# Designing a minibinder for ribonuclease VapC

The target is ribonuclease VapC from the TACK group.

Target sequence: MAGKEKIVVDASVVTKWFSLEEDSAEALQYKESHVEGGVELIAPALLLYEVANALNYKPDFTEEDLKESMRALEDLSISIKLPTKDIMERAIIIARKYGISIYDSSYIALAESLNARMVTSDKRLLEKMGDHPLVHLLGNPKKNPAERQ

Starting minibinder: MSQEEAREGAELYFKDFQNSKTKKSKRVAMIAFRQYPGKSGLTKEEIKAILKYFEEEIEKAPN

Co-folded model of the target and the binder:
């Protein structure tokens, strides 16, 4: 059987599924492609805490909305990965090399370990990563990675 | 947020709901619509009707 593309997504993308932000339409395409089996979405376990924290600061989210959102996110069956020793050591190297946090480098280290692209809407992160071949920006519909590059 | 942007956002999540095929994906779209403040351009009766429709369609959708 042909393998489907693996894509690492961060909280900046996933939060857009639950709360309207710039480029939410593009982010929702990744959700549907994953649900339909077109791609496999993958993230570090850190994703769950980052999404919950981002939604927790949204003034229109009730406690019940937040609980339902996190339950729905888990039910979408994104492939959640725990750090291995090798991934953590790589994340440390990336964080020091590019001047980014371990939280951010963990996504990139995971993407490297899978030879998968990492999609983010965080323009500051993209700027710091320079020409890293796996880090891609959400929000250009004509270049949206989910639409067959 | 302008009135046009608010309407466009409500329409985005309504369309995401209709495009979502499973209970779980539809529930994500419903939650986004329910908490979206720009839906206030709809009447309370319209909002209630949409949410009732969403709950009924989620019940019918495959897991």
């Amino acid at each position: 059987m042909a393998g489907k593309e693996k894509i690492v997504v961060d909280a900046s993308v996933v939060t857009k599924w639950f709360s309207l932000e710039e480029d939410s339409a593009e982010a929702l395409q990744y959700k549907e492609s994953h649900v339909e089996g077109g791609v496999e979405l993958i993230a570090p376990a850190l994703l769950l805490y980052e999404v919950a924290n981002a939604l927790n600061y949204k003034p229109d989210f009730t406690e019940e909305d937040l609980k339902e959102s996190m339950r729905a996110l888990e039910d979408l069956s994104i492939s959640i990965k725990l750090p291995t020793k090798d991934i953590m050591e790589r994340a440390i190297i990336i964080a020091r090399k590019y001047g980014i946090s371990i939280y951010d480098s963990s996504y990139i280290a995971l993407a490297e370990s899978l030879n998968a692209r990492m999609v983010t809407s965080d323009k500051r992160l993209l700027e710091k990563m320079g020409d890293h071949p796996l880090v891609h920006l959400l929000g250009n519909p004509k270049k949206n990675p989910a639409e067959r590059q | 947020m302008s009135q046009e942007e608010a309407r466009e956002g409500a329409e985005l999540y309504f369309k995401d709901f209709q495009n979502s095929k499973t209970k779980k994906s539809k529930r994500v779209a419903m939650i986004a619509f329910r908490q979206y403040p720009g839906k206030s351009g709809l009447t309370k009766e319209e909002i209630k009707a949409i949410l009732k429709y969403f709950e009924e369609e989620i019940e019918k959708a495959p897991n």

All structures and changes in binding described here are computed predictions, and none has been checked by measurement.

## 1. N19->E

The first candidate carries N19->E, and predicted affinity is essentially unchanged. This position in the binder's first helix only grazes the target's E32, whether it holds asparagine or glutamate. The like charges are probably too loosely associated to matter, and the starting design remains the parent.

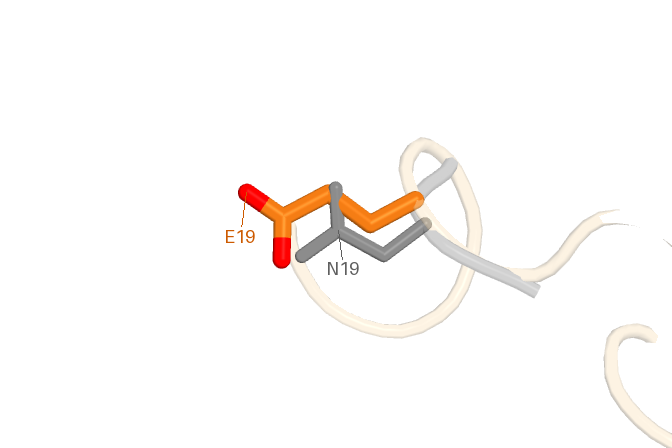
N19->E, with no target residue near enough to draw; close-ups show the old side chain in gray, the new one in orange and target residues in blue. Each close-up shows one of several predicted models, with close polar atoms joined by dashes; some don't hold up in repeat predictions, and the text doesn't count them.

## 2. N19->L

With N19->L, the modelled interface holds level. Leucine brushes the target's E32 and E36 without settling against either. Since amide, acidic and hydrophobic side chains all fare alike, position 19 seems to contribute little. The parent stays.

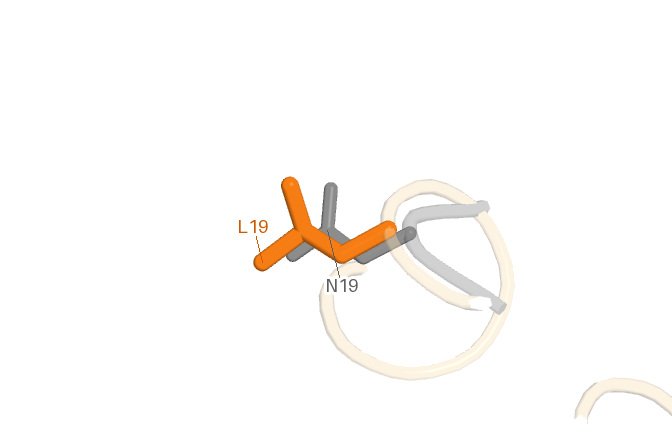
N19->L, with no target residue within drawing range.

## 3. A32->R

A32->R, in the binder's second helix, weakens predicted binding. The alanine rests against the target's F18, whereas the arginine candidate cannot be placed reliably. A long, charged side chain probably has no room where a methyl group meets an aromatic ring, so alanine is retained.

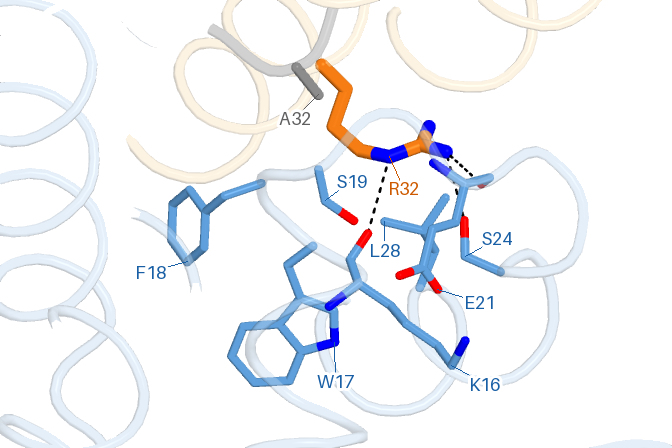
A32->R beside target residues K16, W17, F18 and S19.

## 4. I31->K

After I31->K, predicted affinity decreases. The isoleucine in the binder's second helix lies against the target's E68, which might seem to invite a positive charge. However, no trustworthy binding mode emerges with lysine. The fit of the branched side chain may matter more than charge pairing, and the mutation is dropped.

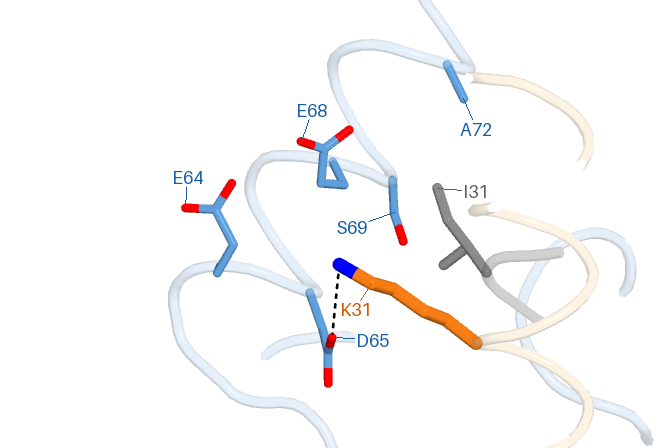
I31->K with target residues D65, E68, S69 and A72.

## 5. S25->Y

S25->Y makes no appreciable difference to predicted binding. The serine in the binder's second helix hydrogen-bonds to the target's K31 and E32 and touches V35. Tyrosine gives up those bonds but contacts both V35 and L76.

Elsewhere, binder Y13 meets target S19, binder Y36 bonds to the backbone of target L20, and binder K39 forms a salt bridge with target D60. The gains and losses may cancel, and the parent is unchanged.

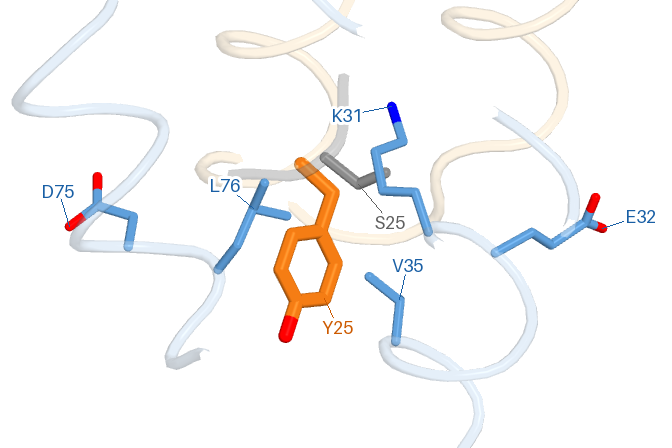
S25->Y among target residues K31, E32, V35 and L76.

## 6. Q35->W

With Q35->W, the modelled interface improves greatly. The glutamine, late in the binder's second helix, hydrogen-bonds to the backbone of the target's F18 and leans on F61. Tryptophan loses that bond but spreads across K58, P59 and F61, a target loop that plausibly suits a broad ring.

The binder's E8, Y13 and Y36 also gain contacts with the target's S19 and L20, so the benefit may extend beyond the mutated site. This candidate becomes the parent.

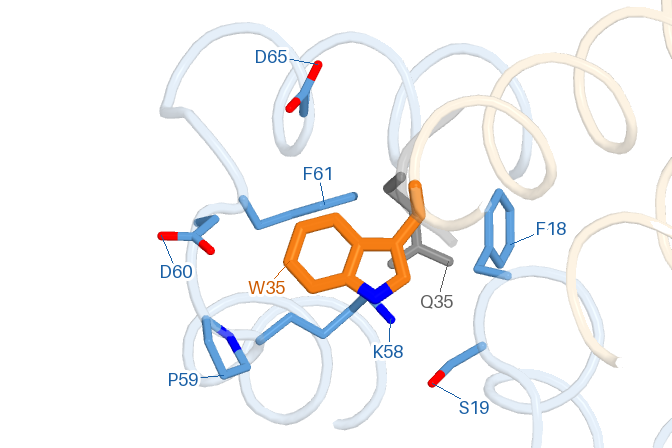
Q35->W with target residues F18, K58, P59 and F61.

## 7. E5->Q

E5->Q leaves predicted affinity about where it was. Both side chains, near the start of the binder's first helix, only skim the target's L20. The charge appears unimportant this far out, and the mutation is not carried forward.

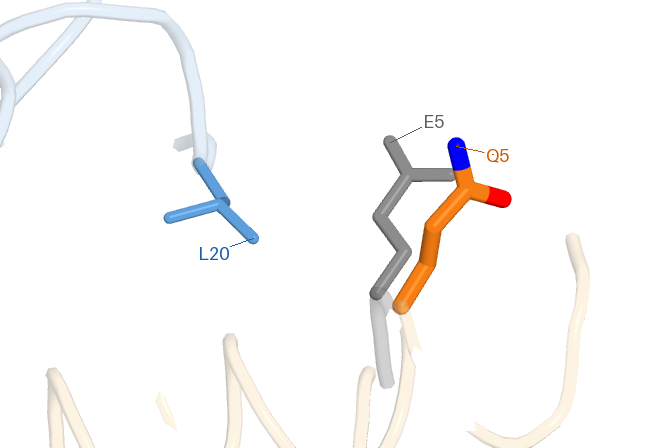
E5->Q near the target's L20.

## 8. K24->E

For K24->E, predicted binding is neither stronger nor weaker. The lysine, early in the binder's second helix, contacts the target's D75 and L76 and hydrogen-bonds to the D75 backbone. Glutamate keeps only the contact with D75. That even a charge reversal is tolerated suggests the lysine's charge offers little net benefit. The parent stands.

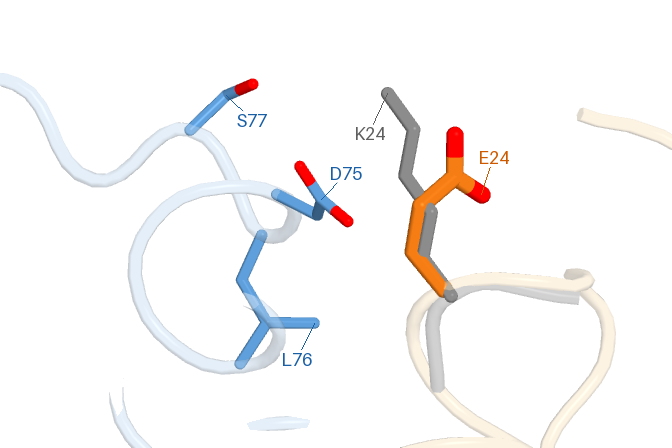
K24->E next to target residues D75, L76 and S77.

## 9. Y13->Q

Y13->Q makes the modelled interface deteriorate sharply. From the binder's first helix, the tyrosine nestles against the target's W17, S19, L20 and L28 and hydrogen-bonds to the backbone of K16, S19 and L20. With glutamine, the binder's placement becomes uncertain. An amide can form hydrogen bonds, but it probably lacks the reach and rigid surface of the ring. Tyrosine stays.

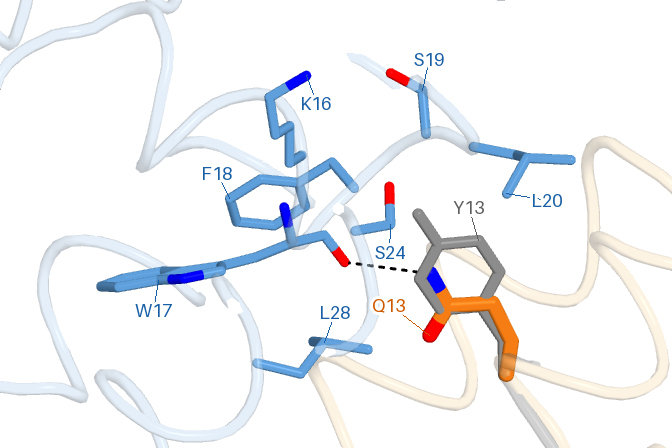
Y13->Q among target residues K16, W17, S19, L20 and L28.

## 10. Y13->L

With Y13->L, predicted affinity decreases steeply. Leucine retains only the contact with the target's L20 and has no hydroxyl to offer the backbone. Binder V28 gains a contact with target W17, but binder E8, T22 and S25 lose interactions with target L20, V35 and K31, respectively.

Neither a polar nor a hydrophobic replacement suffices, which suggests the site needs tyrosine's combination of ring and hydroxyl. The candidate is set aside.

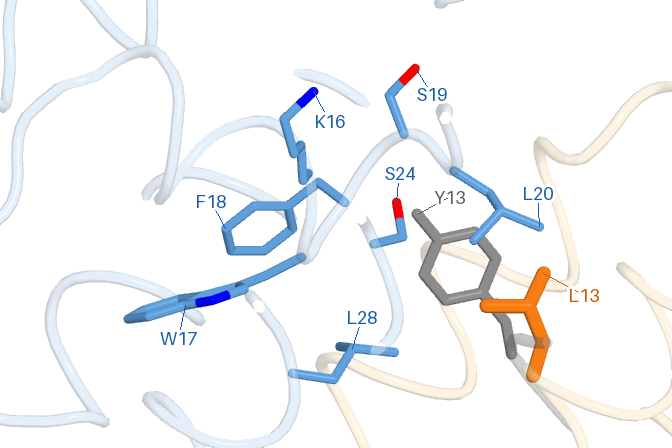
Y13->L with target residues K16, W17, S19, L20 and L28.

## 11. S25->Q

S25->Q gives much weaker predicted binding. The parent's serine bonds to the target's K31 and E32 and touches V35, while the glutamine candidate has no dependable modelled arrangement. Size alone is a poor explanation, because the larger tyrosine was tolerated in the earlier parent. The contacts leave this result unexplained, and serine is kept.

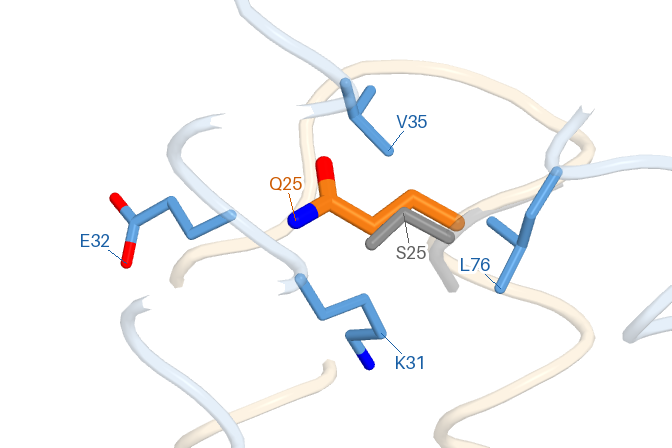
S25->Q beside target residues K31, E32, V35 and L76.

## 12. I31->F

Under I31->F, the modelled interface deteriorates substantially. Isoleucine lies against the target's E68 and S69 in this parent, whereas phenylalanine leaves both and touches A72. Together with the lysine result, this suggests that the target helix prefers a compact, branched shape and that hydrophobicity is not enough. Isoleucine remains.

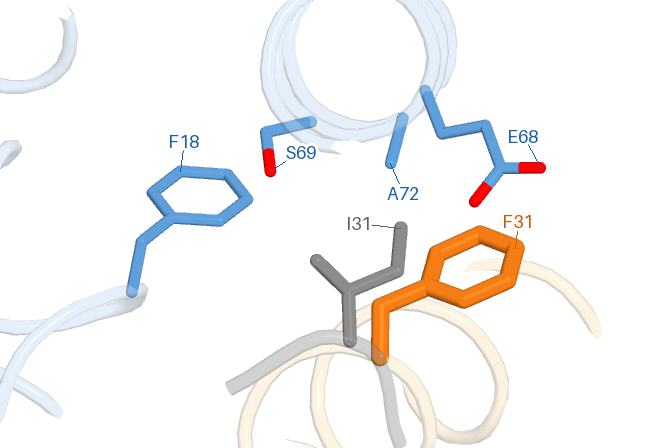
I31->F with target residues F18, E68, S69 and A72.

## 13. S20->T

S20->T has little effect on predicted affinity. In the loop between the binder's helices, the hydrogen bond switches from the target's K31 to E32. Binder T22 also loses contact with target V35, and binder S25 loses hydrogen bonds to K31 and E32. This polar network appears able to rearrange at little cost. The parent is retained.

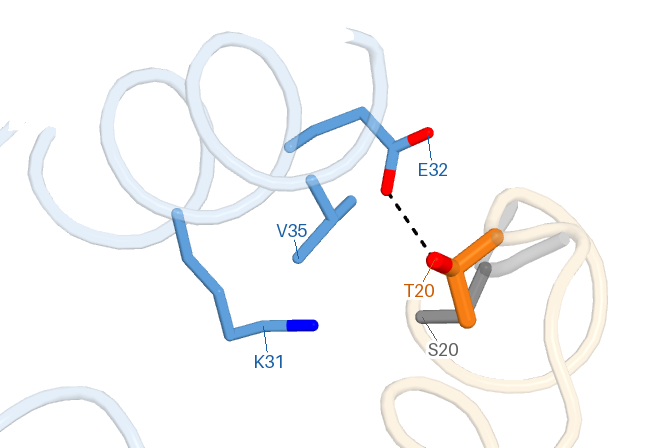
S20->T near target residues K31, E32 and V35.

## 14. K24->A

With K24->A, predicted binding is stronger. Alanine still touches the target's D75 and L76, although the bond to the D75 backbone is gone. Binder V28 gains contact with target W17, while binder S25 loses hydrogen bonds to K31 and E32.

Since lysine and glutamate performed alike, the advantage may come from a small, helix-favoring residue that preserves the packing without a flexible, charged tail. This candidate is the new parent.

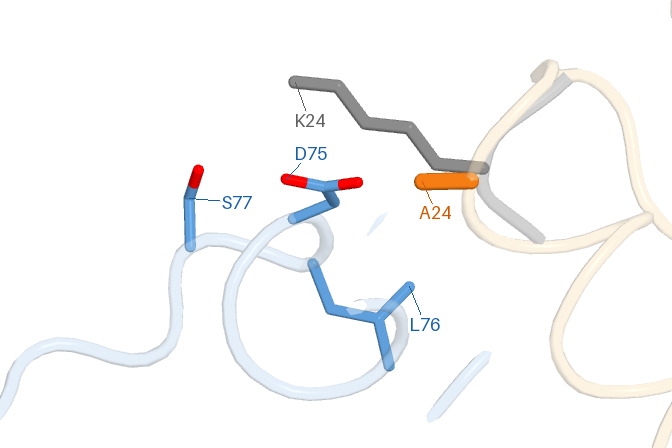
K24->A against target residues D75, L76 and S77.

## 15. G9->F

G9->F brings a large decrease in predicted affinity. The glycine in the binder's first helix scarcely reaches the target's L20. Phenylalanine makes fuller contact with it, and binder R27 gains a salt bridge with target E68.

However, binder Y13, a helical turn away, loses its packing against target W17 and S19 and its bond to the L20 backbone, and gains a bond to target S24. The added ring probably displaces the tyrosine, so glycine is kept.

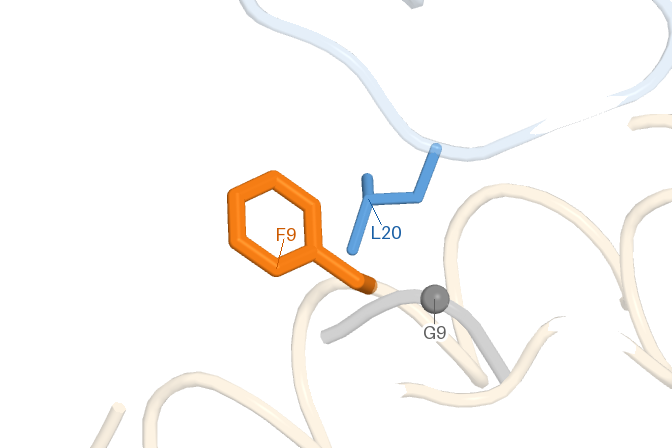
G9->F beside the target's L20.

## 16. W35->R

After W35->R, predicted affinity increases. In this parent, the tryptophan sits against the target's D60 and F61. Arginine keeps the F61 contact and restores the hydrogen bond to the F18 backbone.

The original glutamine made these same contacts, so they cannot fully explain the gain. Arginine's long chain and flat tip may combine some of tryptophan's surface with glutamine's hydrogen bonding. The mutation is kept.

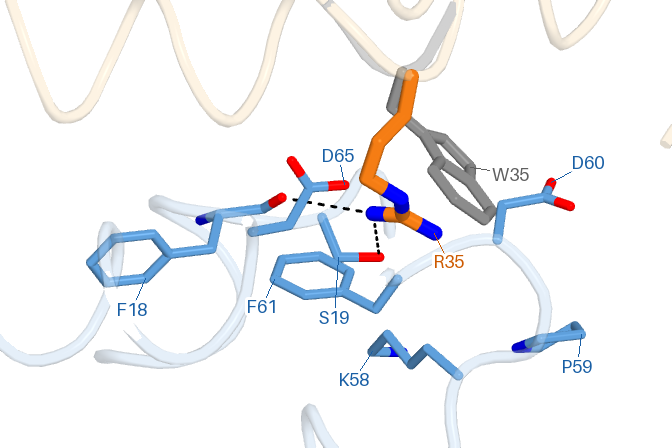
W35->R with target residues F18, D60, F61 and D65.

## The resulting design

Candidate 16 is the best overall. It differs from the start by K24->A + Q35->R, the latter reached by way of tryptophan. Its predicted binding is far stronger than the starting design's, and its interface is modelled with confidence.

Final sequence: MSQEEAREGAELYFKDFQNSKTKASKRVAMIAFRRYPGKSGLTKEEIKAILKYFEEEIEKAPN

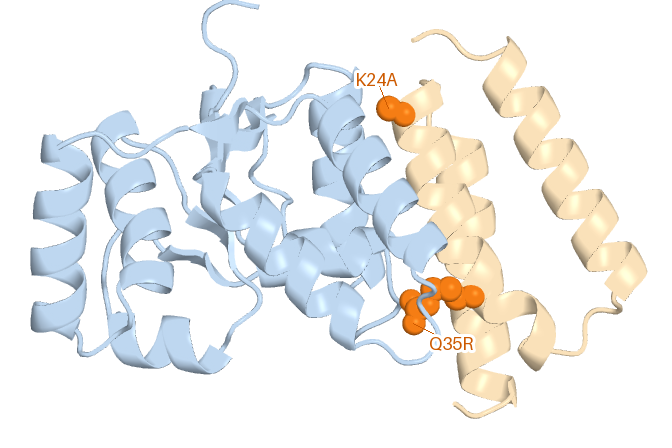
The final complex, with the target in pale blue, the binder in pale orange and side chains that differ from the start as orange spheres.

## What VapC wants from a binder

The predictions favor a tyrosine at binder position 13, packed among the target's W17, L20 and L28 and bonded to the nearby backbone. They also favor close-fitting nonpolar residues along the second helix: A24 against the target's D75 and L76, I31 against E68, and A32 against F18. At binder position 35, arginine does best, reaching the target's F18 backbone and F61, and tryptophan also outperforms glutamine.

Other modelled contacts were never tested by mutation. Binder L12 lies on target S24, A25 and L28, binder V28 on a patch including W17, F18 and L76, and binder Y36 on L20. Salt bridges join binder D16 to target K31, binder K21 to E36, and binder R34 to D65 and E68.

Binder positions 5, 19 and 20 tolerate the changes tried. The predictions argue against replacing Y13, crowding it with a ring at position 9, or putting glutamine at 25, lysine or phenylalanine at 31, or arginine at 32.